Substitutions in a minibinder against bacterial xanthine phosphoribosyltransferase

Target, xanthine phosphoribosyltransferase: MSTAKVRLEFHAISARLREMPLPEVDVVVGIARGGIVPAAMAAHQLGVPLVLLQINYRDDDNKPRRAAPELLGPLSFDPVGKRVLLVDDVSVTGATFSKAREILFGASITTLACKGRADLVLFPEIRTCVDWPWRVD

Starting binder: NKFSFFDFDQDKLWKILDKVFEELQKFIKKKRKQKEPVNPEEVQKKVFKAMYRLYKDDGGGVFILQVLKVFKTIIENYLKLLN

Backbone model:
């Protein structure tokens, strides 16, 4: 019985966001799909625009090399000189953040994750699976 | 003197959203058990009615449209997760 999920609610996530030392930013960029809701919450709290990045991992299993994450379309804003809060729900290796940084070249980036590894982490104490309030089965 | 969304009790707002999402999760689970598609417009309508009911019952009817604009942003981005 060592793998119990932790349930989180919107009000607990919002309260933690309000406590975070969030930098002054021009835009929040959310990494789809897991980052959509936490990025929307952060953008709302900060009163700044929200931009979403959809970075696709190739799901073609019959190729020998797994490609790095790729942006599925043109970037919808000019990142040069912008201060960006880059948001995902969970970051294990940081690979998705690293790819997003490449796409956002010229921006000053602070990363935020709900869980895992980032410049700012909402729940650094949670080591187990999380039942997010926006989870859909 | 006009009120802004940030002058509203944020804890109360997010707790309303928690209740709205509990109802939404039950609705989606029911649709999937019946092997019916989850229609984004039907979800938006259901969320809008639930938010209006819960927010109005707390005496906040004057600001309902402004509150719904912010929740609309969150809900629209949530619906992208369903597809």
């Amino acid at each position: 019985m060592s793998t119990a999920k932790v349930r989180l609610e919107f009000h607990a996530i919002s309260a933690r966001l309000r406590e975070m030392p969030l930098p002054e930013v021009d835009v929040v960029v959310g990494i789809a799909r897991g980052g959509i809701v936490p990025a929307a919450m952060a953008a709302h709290q900060l009163g700044v625009p929200l931009v979403l990045l959809q970075i696709n991992y190739r799901d073609d299993d019959n190729k020998p090399r797994r490609a790095a994450p790729e942006l599925l379309g043109p970037l919808s804003f000019d990142p040069v000189g912008k201060r960006v809060l880059l948001v995902d729900d969970v970051s294990v290796t940081g690979a998705t953040f690293s790819k997003a940084r490449e796409i956002l070249f010229g921006a000053s980036i602070t990363t935020l994750a709900c869980k895992g590894r980032a410049d700012l982490v909402l729940f650094p104490e949670i080591r187990t699976c999380v039942d997010w309030p926006w989870r859909v089965d | 003197n006009k009120f802004s969304f940030f002058d509203f009790d944020q804890d109360k707002l997010w707790k309303i959203l928690d209740k709205v999402f509990e109802e939404l999760q039950k609705f989606i689970k029911k649709k999937r058990k019946q092997k019916e598609p989850v229609n984004p417009e039907e979800v938006q309508k259901k969320v809008f009615k639930a938010m209006y009911r819960l927010y109005k019952d707390d005496g906040g009817g004057v600001f309902i449209l402004q509150v719904l604009k912010v929740f609309k942003t969150i809900i629209e981005n949530y619906l992208k997760l369903l597809n």

All structures and binding changes described here are computed predictions, not laboratory measurements.

Step 1. What does W14G do in the binder's first helix? Prediction: the design ranks lower. Trp14 lies against the target's Phe10, His11, Ser14, Met41 and His44 and hydrogen bonds to Ser14. With glycine, the model finds no reliable binding position, probably because the large ring that fills this patch is gone.

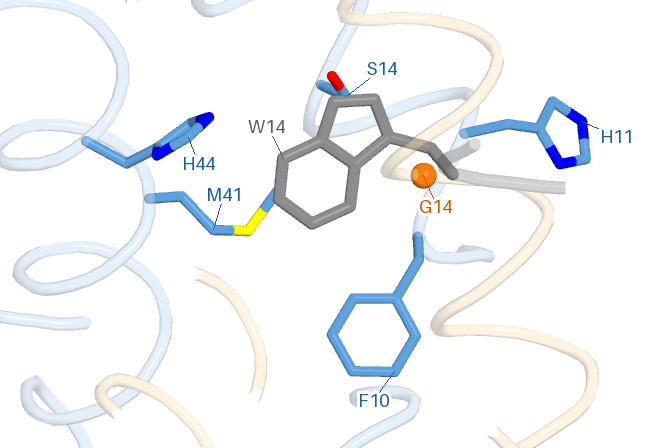
W14G beside target Phe10, His11, Ser14, Met41 and His44, with the old side chain gray, the new residue orange and the target's residues blue. The close-ups each come from a single predicted structure, whose polar contacts are dashed; a bond that most other predictions lack is treated as absent in the text.

Step 2. What follows from E22D, also in helix 1? Prediction: the ranking is essentially unchanged, and the parent sequence stays. The shorter aspartate keeps Glu22's salt bridge to target Arg7 and no longer sits close to the like-charged target Glu9. Either acid appears to serve.

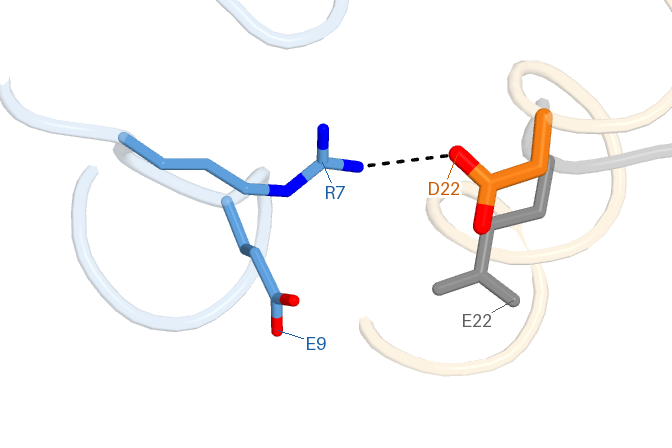
E22D with target Arg7 and Glu9.

Step 3. How does Q25V, further along helix 1, fare? Prediction: the modelled interface improves, and this becomes the parent sequence. Gln25 hydrogen bonds to the backbone of target Pro133 and Arg135, whereas valine rests against target Val136. Binder Ile28 also gains contact with Val136, while Tyr78 and Leu82 lose it and Arg32 loses its hydrogen bond to target Asp137. Nonpolar contact with this loop seems worth more than the lost bonds.

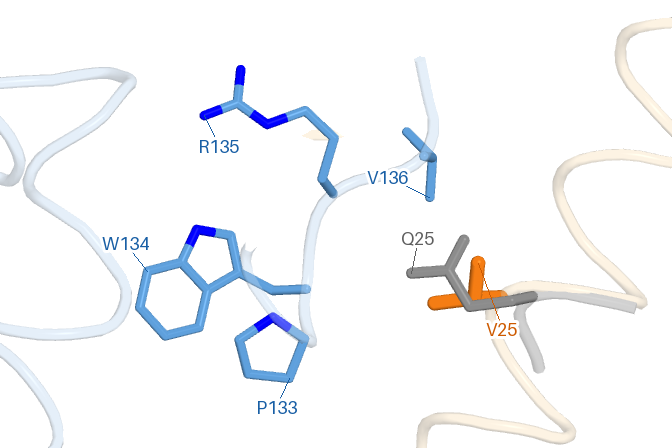
Q25V with target Pro133, Trp134, Arg135 and Val136.

Step 4. What is the effect of D11E/T73I/I74V? Prediction: the design ranks far lower. Binder Asp11 only grazes target His11, and Thr73 grazes Ala40 and Leu50, but Ile74 sits firmly on Ala40 and Met41. The variant cannot be placed with confidence. Shortening Ile74 may weaken that nonpolar contact, though no substitution is tested alone.

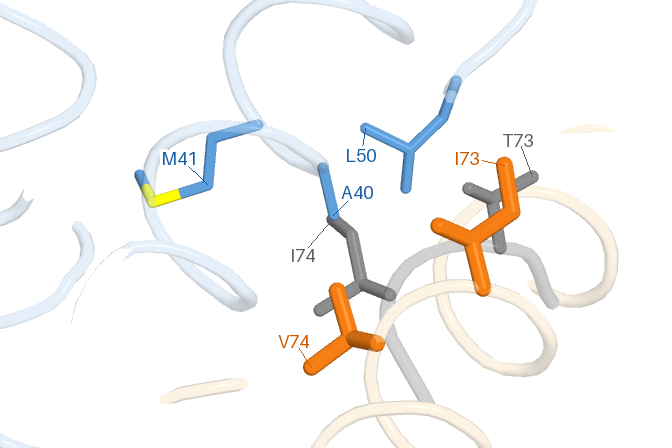
I74V and T73I near target Ala40, Met41 and Leu50.

Step 5. What does W14G do now that the binder carries Val25? Prediction: binding is much weaker. Trp14 still covers target Phe10, His11, Ser14 and Met41 and hydrogen bonds to Ser14, and without it the binder again has no dependable placement. Losing the ring is the likely cause, and glycine may also loosen the helix.

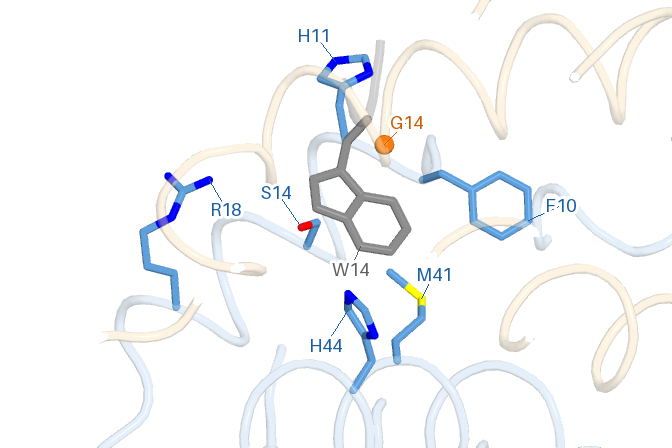
W14G with target Phe10, His11, Ser14, Arg18, Met41 and His44.

Step 6. How does V25T compare with the parent sequence? Prediction: the modelled interface deteriorates sharply, leaving the binder's position uncertain. Threonine has nearly valine's shape but puts a hydroxyl in place of a methyl, at a position that contacts target Val136. Since valine outranks both glutamine and threonine, this spot appears to favor a nonpolar side chain.

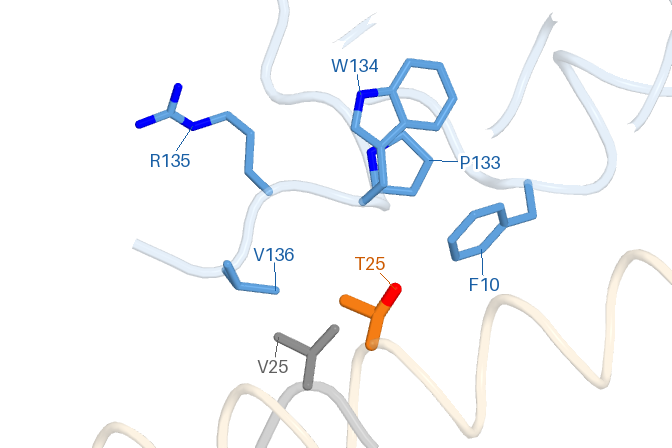
V25T with target Phe10, Pro133, Trp134, Arg135 and Val136.

Step 7. What happens with K15S/F21S/N77F? Prediction: the variant ranks lower and has no well-defined bound arrangement. In the parent sequence, Lys15 lies on target His11, Phe21 lies on Phe10, and Asn77 in helix 3 brushes Ile36, Leu50 and Leu52. The serines plausibly remove useful contact and the new ring may crowd its site, but these effects cannot be separated.

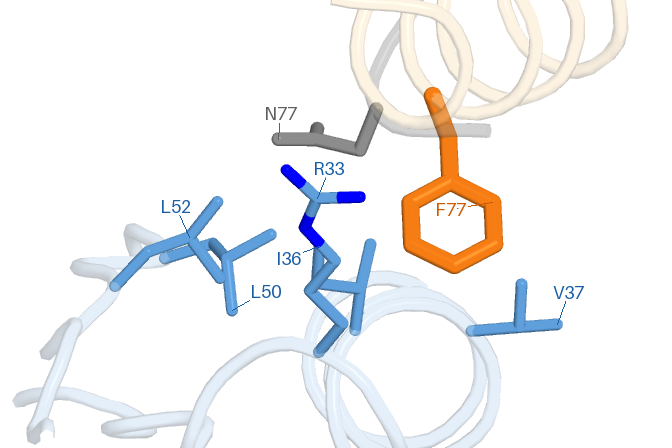
N77F, overlaid on the parent sequence's pose, with target Arg33, Ile36, Val37, Leu50 and Leu52.

Step 8. Where does F21D/K29E/N77V rank? Prediction: far below the parent sequence, with no trustworthy model of the complex. Acids replace binder Phe21, which meets target Phe10, and Lys29, which meets Val136, while valine replaces the lightly engaged Asn77. Carboxylates are generally poor partners for such nonpolar surfaces, although no single substitution can be blamed.

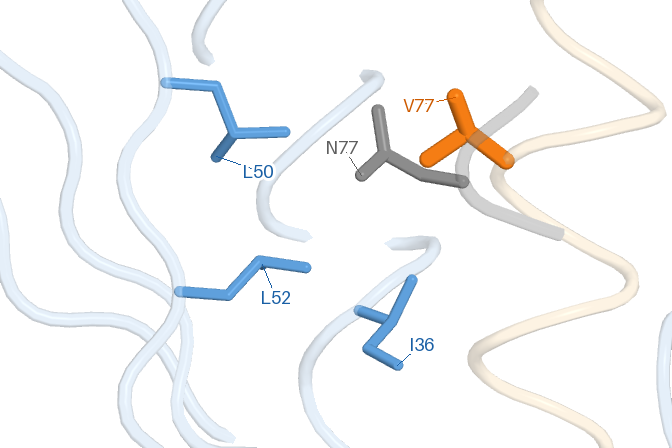
N77V, overlaid on the parent sequence's pose, with target Ile36, Leu50 and Leu52.

Step 9. What does L81Q do near the end of helix 3? Prediction: binding is weaker. Glutamine keeps Leu81's contacts with target Arg33 and Ile36 and adds a backbone hydrogen bond with Arg33. The contacts alone do not explain the drop, though an amide may suit the surface of Ile36 less well.

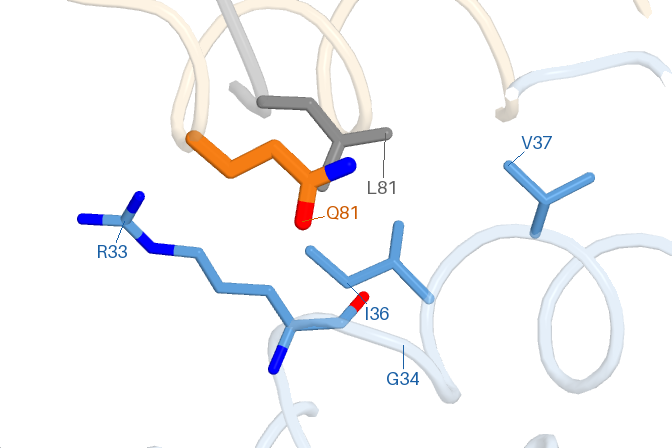
L81Q with target Arg33, Gly34, Ile36 and Val37.

Step 10. How does the design respond to D18F in helix 1? Prediction: it ranks much lower. Although close to the like-charged target Glu9, Asp18 hydrogen bonds to the backbone of Phe10 and His11 and to the His11 side chain. Phenylalanine can make none of these bonds, which probably explains why no convincing complex emerges.

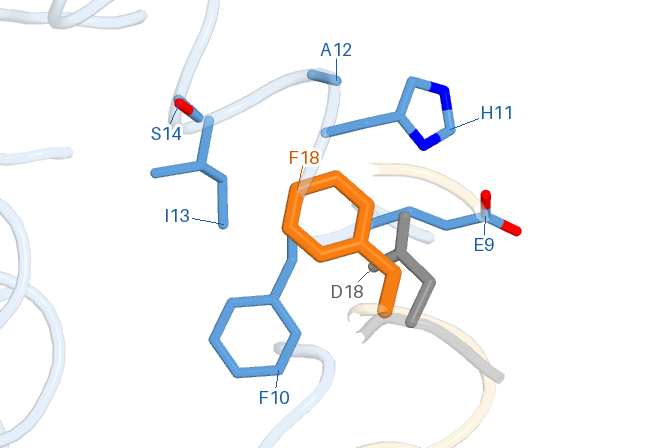
D18F, overlaid on the parent sequence's pose, with target residues Glu9 through Ser14.

Step 11. What comes of N77K on its own? Prediction: the modelled interface deteriorates badly. Asn77 makes only glancing contact with target Ile36, Leu50 and Leu52, yet with lysine the binder's placement becomes unreliable. A long, charged side chain is probably hard to accommodate among these nonpolar residues.

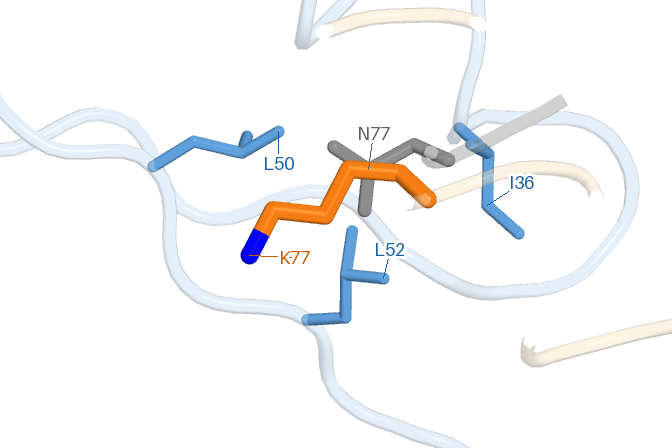
N77K with target Ile36, Leu50 and Leu52.

Step 12. What does L81Y do in helix 3? Prediction: binding is much stronger, and the variant becomes the parent sequence. Leu81 contacts target Arg33 and Ile36, while tyrosine in this model contacts only Arg33, so the gain does not come from new partners. An aromatic ring can lie favorably against arginine, which may be why tyrosine outranks both leucine and glutamine.

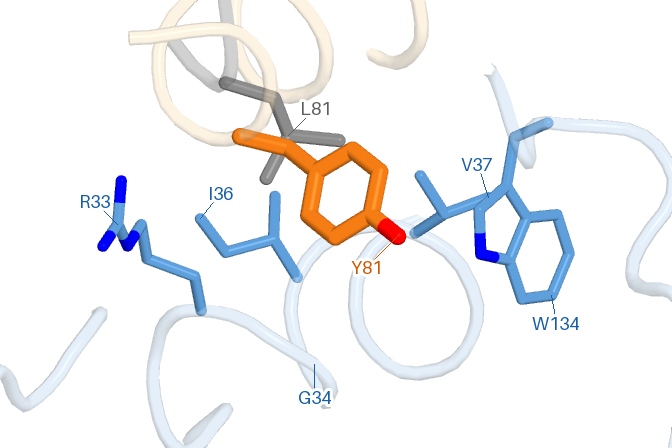
L81Y with target Arg33, Gly34, Ile36, Val37 and Trp134.

Step 13. How does D11Y/D18E/F21L fare? Prediction: the design ranks far lower and cannot be positioned reliably. Binder Asp11 only skims target His11 and Arg18, whereas Asp18 hydrogen bonds to Phe10 and His11, and Phe21 contacts Phe10 and Trp134. A longer acid may misplace those bonds and leucine gives up an aromatic ring, but each substitution's share is unknown.

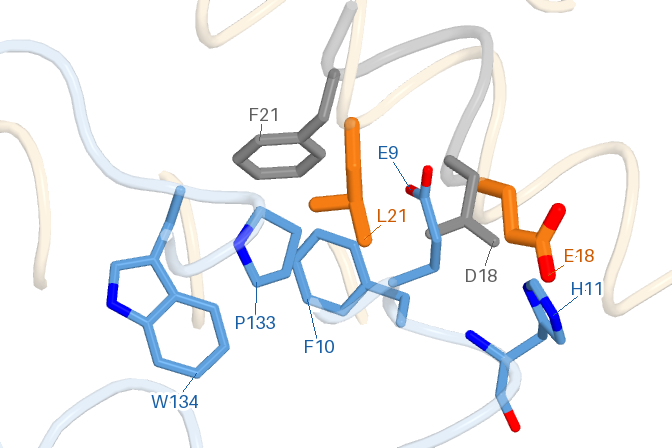
D18E and F21L, overlaid on the parent sequence's pose, with target Glu9, Phe10, His11, Pro133 and Trp134.

Step 14. What is the effect of K15Y in helix 1? Prediction: binding is far weaker. Lys15 rests against target His11, but tyrosine finds no lasting partner, and binder Gln10 loses target Arg18. New contacts from binder Trp14, Ile74 and Asn77 to His44, Val37 and Leu52, respectively, evidently do not compensate. The flexible lysine may simply fit His11 better.

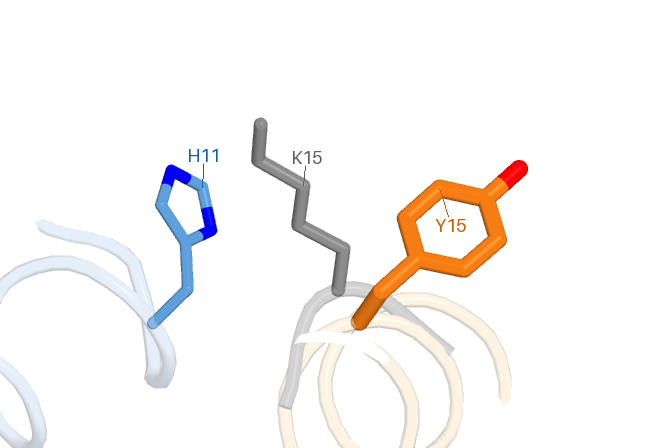
K15Y with target His11.

Step 15. What happens with K2L/Q66H/N77S? Prediction: the design ranks higher and becomes the parent sequence. Binder positions 2 and 66 make no steady target contact before or after. Asn77 lies against target Leu50, whereas the smaller serine just brushes Ile36, Ala40 and Leu50. Binder Trp14 gains His44, while Phe5 and Phe6 lose His44 and Gln45. Serine may let helix 3 settle more comfortably, but the credit belongs to the three substitutions together.

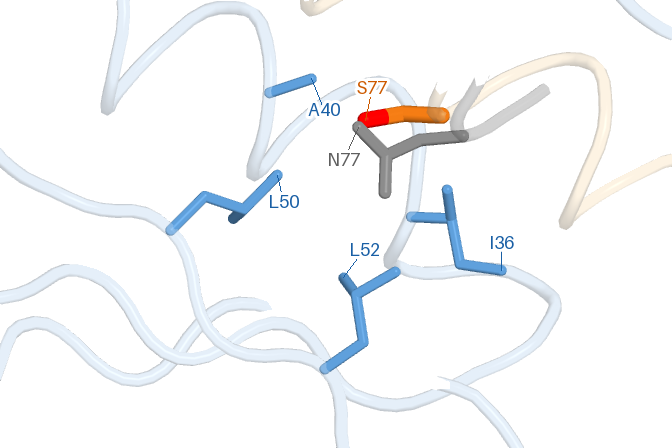
N77S with target Ile36, Ala40, Leu50 and Leu52.

Step 16. What does K15Y do in this parent sequence? Prediction: once more the design ranks far lower. Tyrosine again fails to keep the contact with target His11, and this time binder Val25 also loses target Trp134. The same result in two backgrounds supports a real preference in the model for lysine over tyrosine.

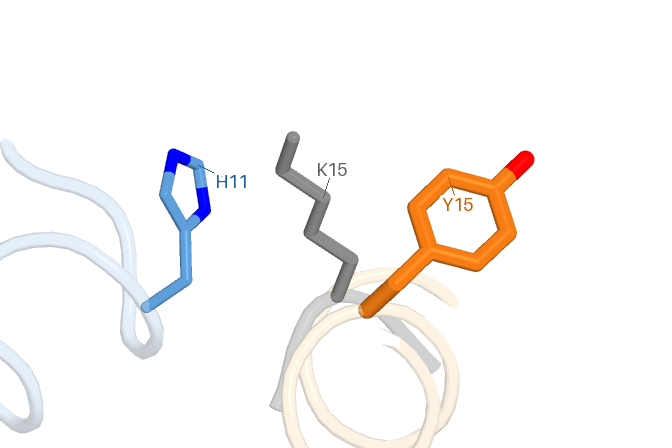
K15Y beside target His11.

Step 17. How does I16L in helix 1 fare? Prediction: the variant ranks lower. Neither isoleucine nor leucine makes steady contact with the target, so the interface offers no explanation. A change in the binder's own packing is possible.

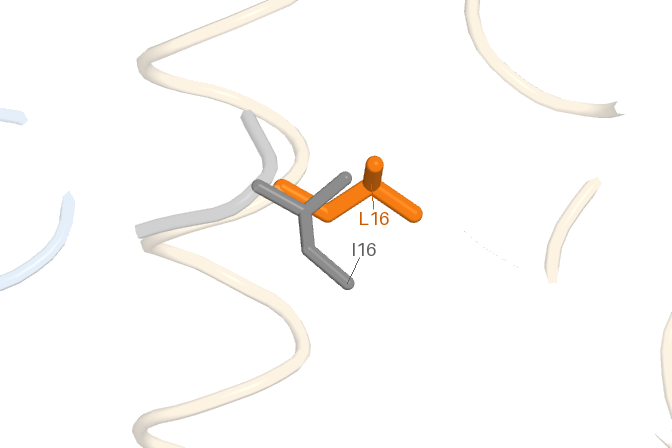
I16L, with no target residue near enough to be drawn.

The best design comes from step 15 and carries K2L/Q25V/Q66H/N77S/L81Y. It ranks far above the starting binder, and its interface is predicted with confidence.

Final binder: NLFSFFDFDQDKLWKILDKVFEELVKFIKKKRKQKEPVNPEEVQKKVFKAMYRLYKDDGGGVFILHVLKVFKTIIESYLKYLN

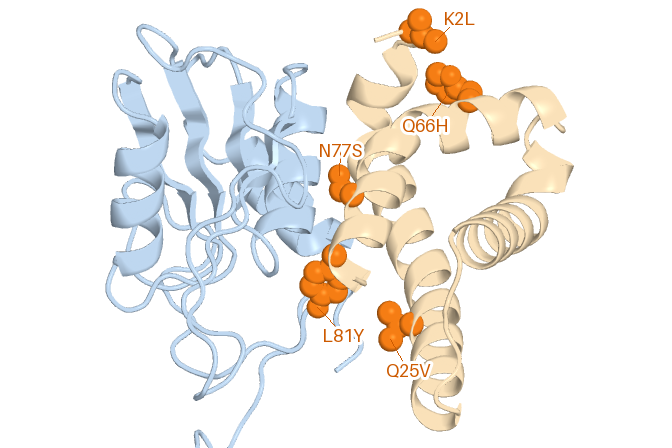
The final complex, with the target pale blue, the binder pale orange and side chains that differ from the start as orange spheres.

Against this target, the predictions favor a first helix built around Trp14, which covers the target's Phe10, His11, Ser14, Met41 and His44. Beside it, they favor Asp18 to hydrogen bond with Phe10 and His11, Lys15 to lie on His11, and a nonpolar valine at position 25 against Trp134 and Val136. Position 22 accepts either acid. Binder Phe21, on Phe10 and Trp134, and Ile74, on Ala40 and Met41, look worth keeping, though they are only ever changed in combinations.

In helix 3, the predictions favor tyrosine at position 81, which in the final model contacts target Arg33, Ile36 and Trp134. More tentatively, they favor a small, uncharged residue at 77. They disfavor glycine at binder position 14, tyrosine at 15, leucine at 16, phenylalanine at 18, polar side chains at 25, lysine at 77 and glutamine at 81.